The target is the DUF6894 domain-containing protein from Devosia.

Target sequence: MPTYYFNVRQVNGTTTNETYAAEFADDEAARQEAGVAIAEMGRDTASLVGAMEFEVVVTTMNGHEIARRWARFVADDYR

Starting minibinder sequence: VSEEAARRIANQRLKVIVRDEGGRVLLEVELIGSMTDAERLRRVRRVLDRDVPPEDRDDVWTRAKRVVPYNRRALERQLRRQ

Structure prediction before any mutation:
Amino acid sequence: MPTYYFNVRQVNGTTTNETYAAEFADDEAARQEAGVAIAEMGRDTASLVGAMEFEVVVTTMNGHEIARRWARFVADDYR
Amino acid sequence: VSEEAARRIANQRLKVIVRDEGGRVLLEVELIGSMTDAERLRRVRRVLDRDVPPEDRDDVWTRAKRVVPYNRRALERQLRRQ
Repeated sequence: MPTYYFNVRQVNGTTTNETYAAEFADDEAARQEAGVAIAEMGRDTASLVGAMEFEVVVTTMNGHEIARRWARFVADDYR
Repeated sequence: VSEEAARRIANQRLKVIVRDEGGRVLLEVELIGSMTDAERLRRVRRVLDRDVPPEDRDDVWTRAKRVVPYNRRALERQLRRQ
């Protein structure tokens, strides 16, 4: 099964860039995983106040970008 | 899920990579699909202490920890589909 790289960029005042790799049957499976992953990132930060942006870029071992997902989550508390 | 698919996923070689803003690799760790989160974090910590300068270790550790769960969850989703 081919290896795909998931580059995660997170922005909340500062920008971070982390990558994880995993094997999937084909490009479509990797694209679908990126969509699920970015939704989970939003879920995992839902209790934080403020704005959080995530970008997940999926590339092949040859560096070909096959998918890009972007999401922005905003939470405001009032006192 | 079949035993063959589960074995294939458990034996996957995986990576966690942290880069600076210019794209230079600060940390690269190879993991195995069968590792628990605790085993993954211990492996990441060991490589971080070896390869990352002390002044950067806390930041790189925090960033690496963010993606370890997503790496494992990706494998769990594959296992459930197989």

All structures and outcomes described here are model predictions, and none comes from an experiment.

Arg19Asp+Glu21Ala is predicted to reduce affinity compared with the template, meaning the best design so far, here the starting binder. Binder Arg19, in strand 1, pairs its backbone with target Asn17 and hydrogen-bonds to target Thr19. Aspartate keeps neither bond, while the alanine gives up only a glancing contact with target Thr15. Frayed strand pairing may explain the loss, and the edits are dropped.

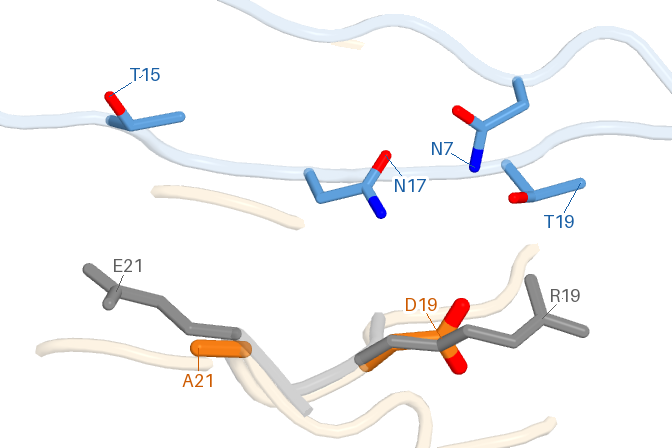
Arg19Asp+Glu21Ala near target Asn7, Thr15, Asn17 and Thr19, with old side chains in gray, new ones in orange and target residues in blue. In every panel, a dashed line is a polar contact in that particular model; the discussion ignores those that don't recur across predictions.

Should the binder carry Val67Leu+Tyr70Phe, its affinity is expected to fall sharply. In binder helix 3, Val67 rests against target Glu18 and Tyr20, while Tyr70 lies on target Tyr20, Glu40 and Met41 and hydrogen-bonds to target Asp44. Both edits look conservative, yet the variant has no reliable binding mode, so the bulkier leucine and the missing hydroxyl cannot be judged separately.

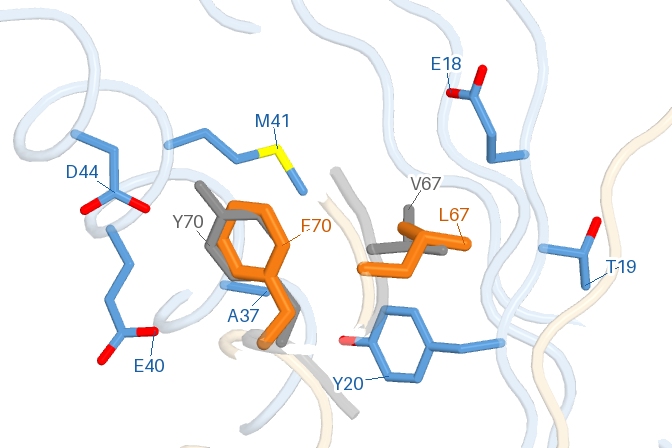
Val67Leu+Tyr70Phe near target Glu18, Tyr20, Glu40, Met41 and Asp44.

Following Arg63His+Arg66His, predicted binding is greatly reduced. Binder Arg63 lies along target Thr16 and Glu18, forms a salt bridge with that glutamate and hydrogen-bonds to the backbone of target Asn17. Binder Arg66 bonds to target Thr16. The variant cannot be placed with confidence, but histidines, shorter and mostly uncharged, are unlikely to reproduce this network.

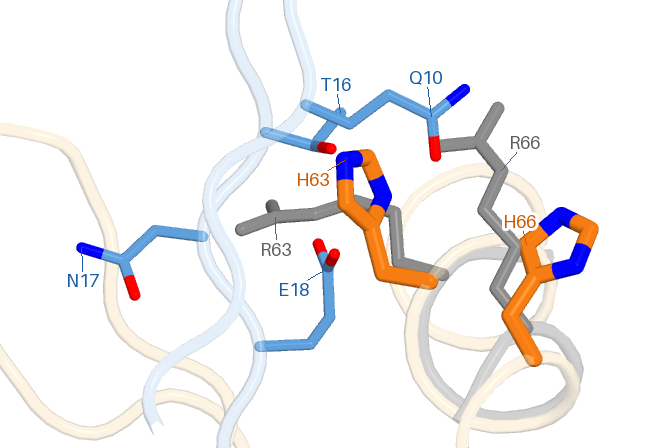
Arg63His+Arg66His laid onto the template's pose, with target Gln10, Thr16, Asn17 and Glu18.

Benchmarked against the template, the Lys15Gln+Tyr70Leu variant ranks lower for predicted binding. Binder position 15 keeps its backbone bond to target Ala21. Leucine at 70 still meets target Tyr20 and Met41 but no longer reaches target Glu40 or Asp44, although binder Arg73 now leans on that glutamate. The smaller side chain probably covers this surface less well.

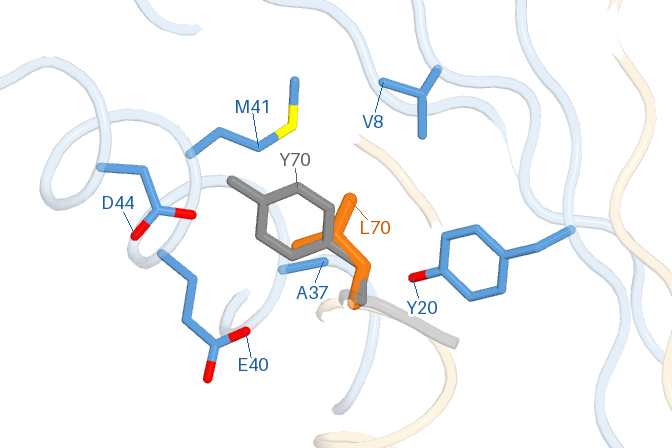
Tyr70Leu among target Val8, Tyr20, Glu40, Met41 and Asp44.

The Arg8Glu+Tyr70Gln change hurts modelled binding. Binder position 8, in helix 1, loses its contact with target Met1. Glutamine at 70, like leucine, retains only target Tyr20 and Met41, and a polar amide is presumably a poor partner for them. Either edit could contribute, and the starting binder remains the template.

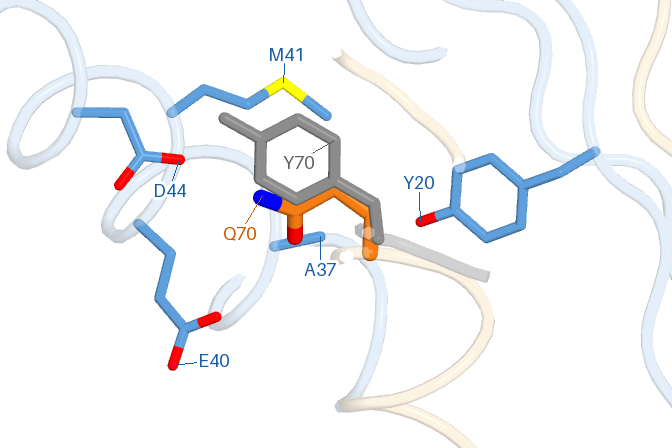
Tyr70Gln beside target Tyr20, Glu40, Met41 and Asp44.

Asn71Leu+Ala74Thr, compared with the template, is predicted to enhance affinity greatly. Leucine gives up the asparagine's hydrogen bond to the backbone of target Ala21 but offers target Tyr20 a nonpolar neighbour. One helical turn along, threonine keeps the alanine's contact with target Glu33, adds a hydrogen bond to it and reaches target Phe24. Elsewhere, binder Lys15 settles against target Ala21, binder Tyr70 loses target Glu40 and Asp44, and binder Arg73 loses its salt bridge to target Glu40. Better packing plausibly outweighs these losses, though neither edit can be credited alone. Both enter the template.

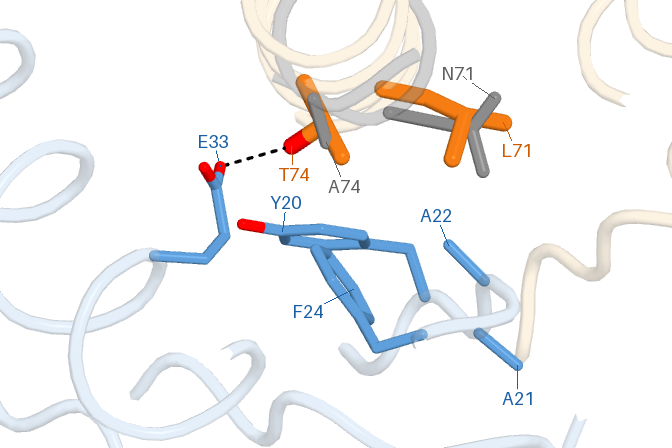
Asn71Leu+Ala74Thr with target Tyr20, Ala21, Phe24 and Glu33.

Should the binder also carry Tyr70Trp+Arg73Lys, its affinity is expected to rise. Tryptophan contacts target Val8, Tyr20 and Met41, as the template's tyrosine does, and its larger ring system may fill this hydrophobic patch more fully. Lysine keeps the arginine's salt bridge to target Asp44 and adds packing and a salt bridge with target Glu40, despite lying near the positive target Arg43. Both edits are carried forward.

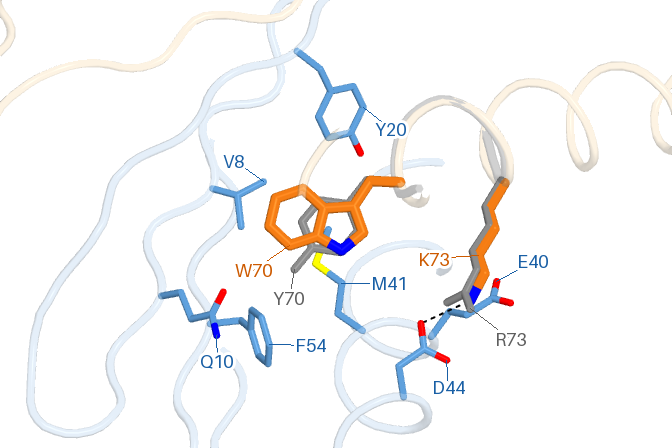
Tyr70Trp+Arg73Lys with target Val8, Tyr20, Glu40, Met41 and Asp44.

Following Arg63Tyr+Arg77Asn, computed binding is much weaker. In the template, binder Arg63 pairs with target Glu18, while binder Arg77 bridges target Glu33 and Glu40 and rests on target Val36. Removing both charges probably loosens helix 3 at two distant points, although no dependable complex emerges to show this.

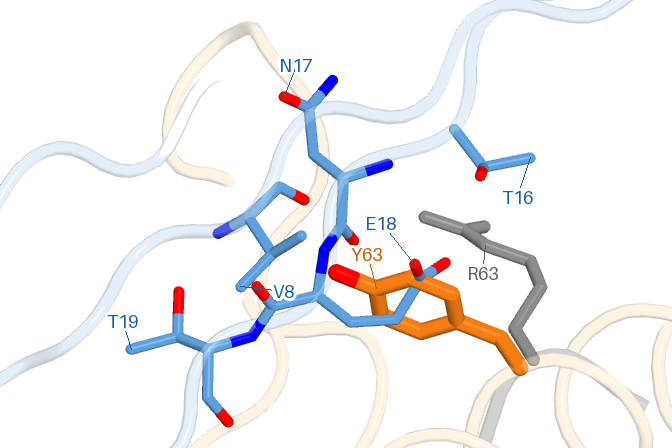
Arg63Tyr laid onto the template's pose, near target Thr16, Asn17 and Glu18.

Benchmarked against the template, the Val16Tyr+Trp70Asp variant ranks far lower for predicted binding. Binder Val16 only grazes target Thr19, whereas Trp70 covers target Val8, Tyr20 and Met41. The variant's placement is uncertain. A small charged group on that hydrophobic patch is a likely cause, but the bulky tyrosine in strand 1 may also interfere.

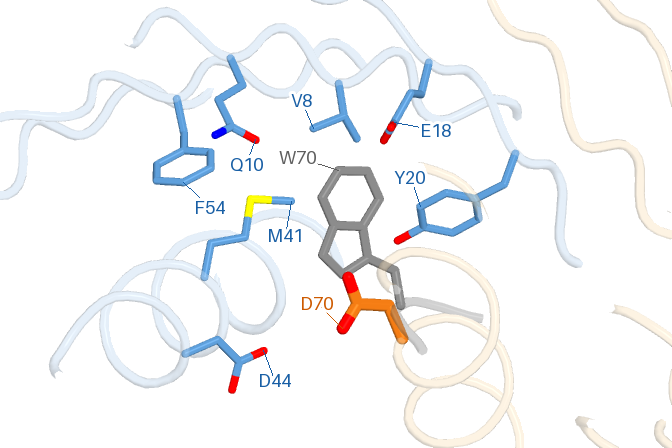
Trp70Asp among target Val8, Tyr20, Met41, Asp44 and Phe54.

The Arg66Val+Leu71Tyr change severely hurts modelled binding. In this template, binder Arg66 hydrogen-bonds to target Gln10 and Thr16 and forms a salt bridge with target Glu18, whereas valine scarcely reaches the glutamine. Tyrosine at 71 stays on target Tyr20. Surrounding contacts shift: binder Trp70 gains target Phe54, for example, while binder Ile17 loses target Tyr5. The lost polar network, crowding at 71, or both may be responsible.

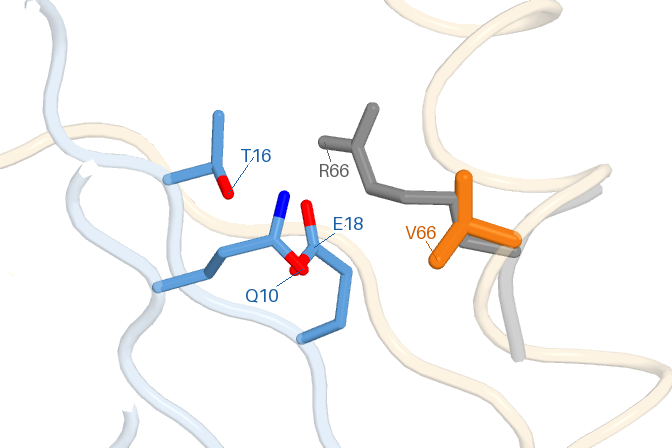
Arg66Val near target Gln10, Thr16 and Glu18.

Gln12Glu+Arg19Glu, compared with the template, is predicted to reduce affinity. Binder Gln12, in a loop, lies against target Glu23 and hydrogen-bonds to its backbone. Glutamate largely loses that contact, plausibly because it lacks the amide donor and meets a like charge. At 19, glutamate gains packing and backbone pairing with target Asn17, which this template's arginine only brushes, but the pair is still not retained.

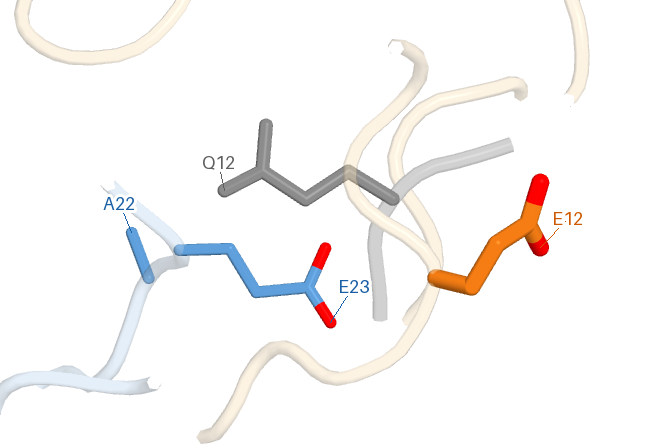
Gln12Glu beside target Ala22 and Glu23.

Should the binder carry Glu30Pro+Pro69Lys, its affinity is expected to rise. Binder position 30, in strand 2, has no steady target contact before or after. Lysine at 69 forms a salt bridge with target Asp44 where proline made no lasting contact, and removing proline may also steady helix 3. Binder Lys73 gives up its own bridge to that aspartate, binder Lys15 loses its packing against target Ala21, and binder Arg13 gains a backbone hydrogen bond to target Glu23. The contacts point to the lysine without isolating it, and both edits join the template.

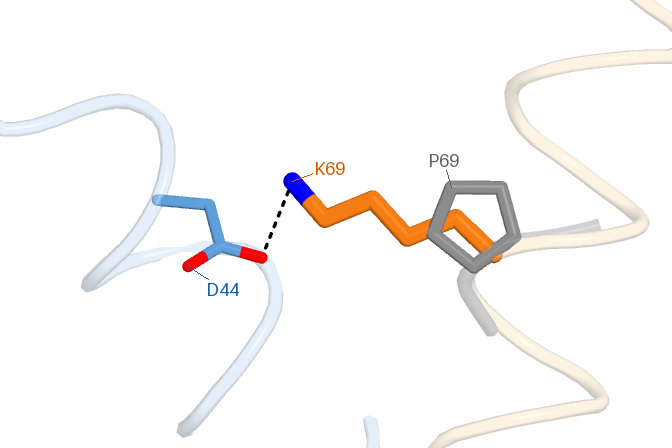
Pro69Lys with target Asp44.

Following Asp20Tyr+Arg63Glu, predicted binding is greatly reduced. Binder Asp20, in a loop, only skims target Asn17. The edit at 63 replaces the salt-bridge partner of target Glu18 with a like charge, so repulsion is a reasonable explanation. The variant has no trustworthy pose, however, and the tyrosine's share is unknown.

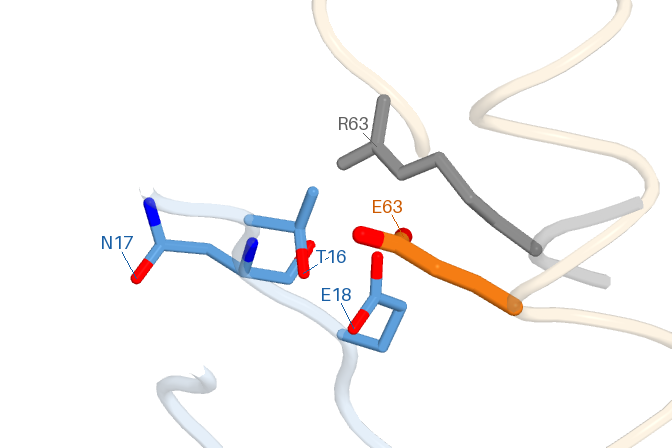
Arg63Glu laid onto the template's pose, with target Thr16, Asn17 and Glu18.

Benchmarked against the template, the Arg19Gln+Thr74Arg variant ranks lower for computed binding. Glutamine preserves the contacts of binder position 19 and adds a hydrogen bond to target Asn7. Arginine at 74 still touches target Phe24 and Glu33, but trades threonine's bond to that glutamate for one to the backbone of target Glu23. Binder Gln78 loses its hold on target Glu23 and Phe24, suggesting that the long arginine displaces a useful neighbour.

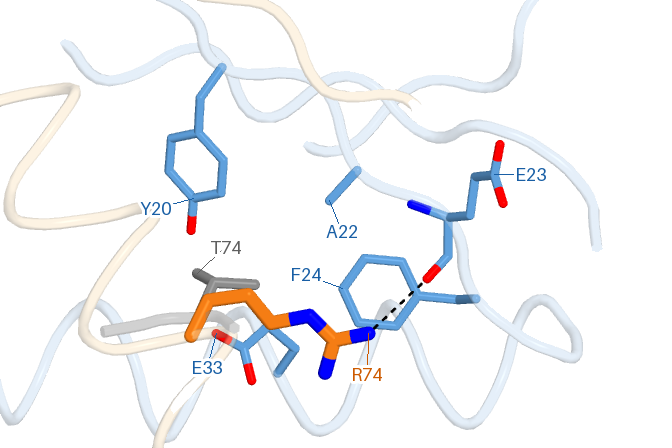
Thr74Arg near target Glu23, Phe24 and Glu33.

The Glu21Gln+Arg63Phe change hurts predicted binding. Glutamine in the binder loop makes firmer contact with target Thr15. Phenylalanine keeps the arginine's packing against target Thr16 and Glu18 but cannot form the salt bridge or the bond to the backbone of target Asn17. Packing alone therefore seems insufficient at 63.

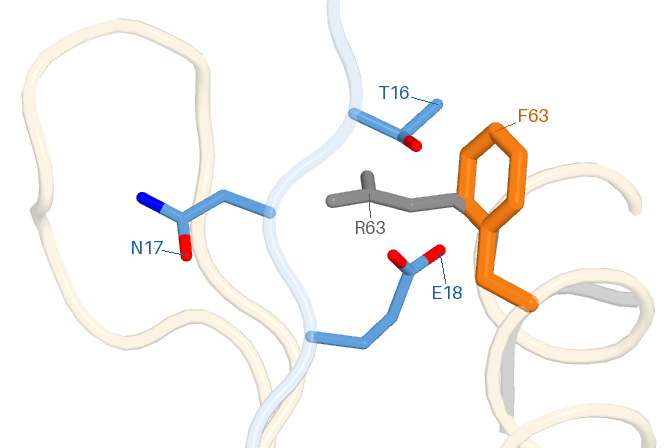
Arg63Phe beside target Thr16, Asn17 and Glu18.

Ile17Thr+Arg19Ala, compared with the template, is predicted to leave affinity about the same. Threonine loses the isoleucine's packing against target Tyr5 and Thr19, and alanine loses the arginine's hydrogen bond to target Thr19. Backbone pairing with target Thr19 and Asn17 survives, which suggests that this stretch of strand 1 binds chiefly through its main chain. The template is unchanged.

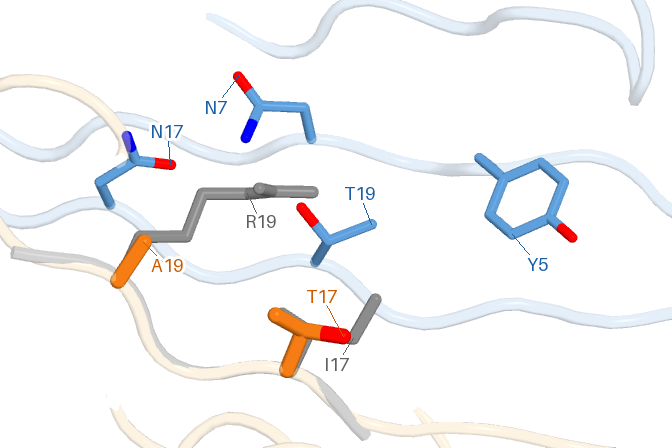
Ile17Thr+Arg19Ala with target Tyr5, Asn7, Asn17 and Thr19.

Should the binder carry Val18Pro+Arg77Gln, its affinity is expected to fall steeply. Binder Val18 makes only slight contact with target Asn17 and Glu18, but proline could distort the strand between two backbone-paired residues. Neutral glutamine cannot replace the salt bridges from binder Arg77 to target Glu33 and Glu40. With no well-defined complex, either explanation remains possible.

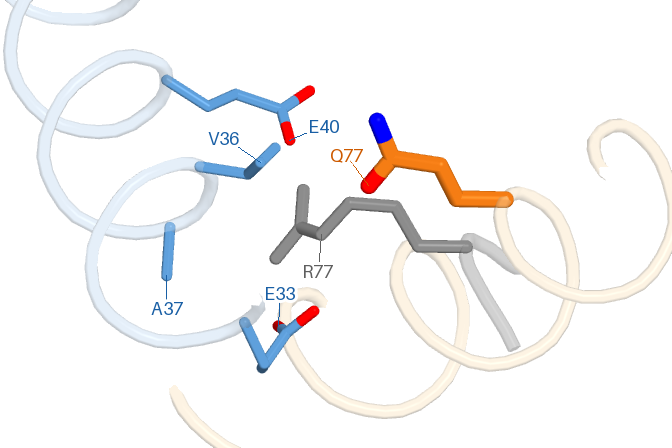
Arg77Gln laid onto the template's pose, near target Glu33, Val36, Ala37 and Glu40.

Following Lys15Ala+Glu21Asp, modelled binding is essentially unaltered. Alanine at binder position 15 keeps the backbone bond to target Ala21, and aspartate, like glutamate, only grazes target Thr15 and Asn17. Neither original side chain appears to contribute much, and the edits are not carried forward.

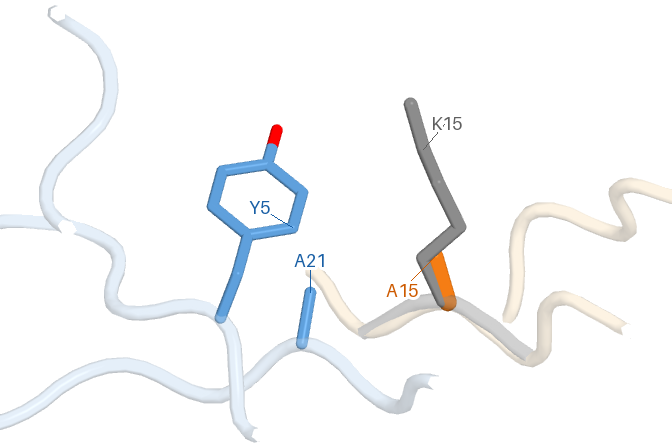
Lys15Ala beside target Tyr5 and Ala21.

The best design overall carries Glu30Pro+Pro69Lys+Tyr70Trp+Asn71Leu+Arg73Lys+Ala74Thr. It is predicted to bind far better than the starting binder, and its interface is modelled with confidence.

Final sequence: VSEEAARRIANQRLKVIVRDEGGRVLLEVPLIGSMTDAERLRRVRRVLDRDVPPEDRDDVWTRAKRVVKWLRKTLERQLRRQ

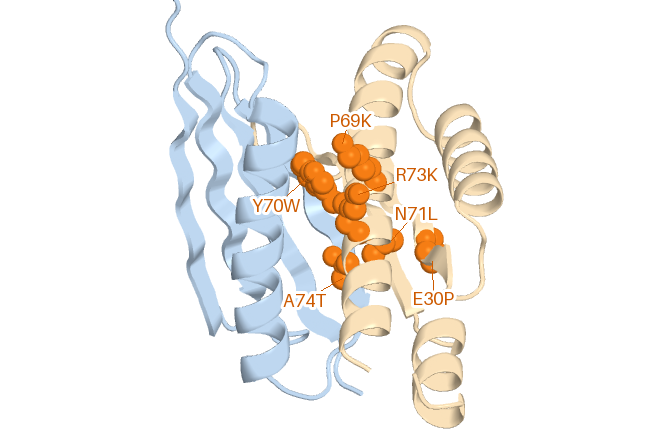
The whole final complex, with the target in pale blue, the binder in pale orange and side chains that differ from the start as orange spheres.

For this target, the predictions favor a binder that pairs one strand with the target's strand and lays a helix across the adjoining hydrophobic and acidic surface. Binder positions 15, 17 and 19 make backbone bonds with target Ala21, Thr19 and Asn17, and accept some smaller side chains while that pairing persists. Nearby, a neutral amide at binder position 12 appears to suit target Glu23.

On helix 3, the favored centre is tryptophan at 70 against target Val8, Tyr20 and Met41, leucine at 71 against target Tyr20, and a compact hydrogen-bonding threonine at 74 against target Phe24 and Glu33, leaving room for binder Gln78. Long, positive side chains surround it: binder Arg63 and Arg66 for target Glu18, Lys69 for target Asp44, Lys73 for target Glu40, Arg77 for target Glu33 and Glu40, and Arg81 for target Glu33.

Because every variant carries two edits, preferences at single positions remain inferences. With that limit, the predictions argue against replacing the binder's arginines at 63, 66 and 77, shrinking the side chain at 70, adding bulk at 67 or beyond leucine at 71 and threonine at 74, setting acidic residues opposite the target's glutamates, and putting proline into the pairing strand.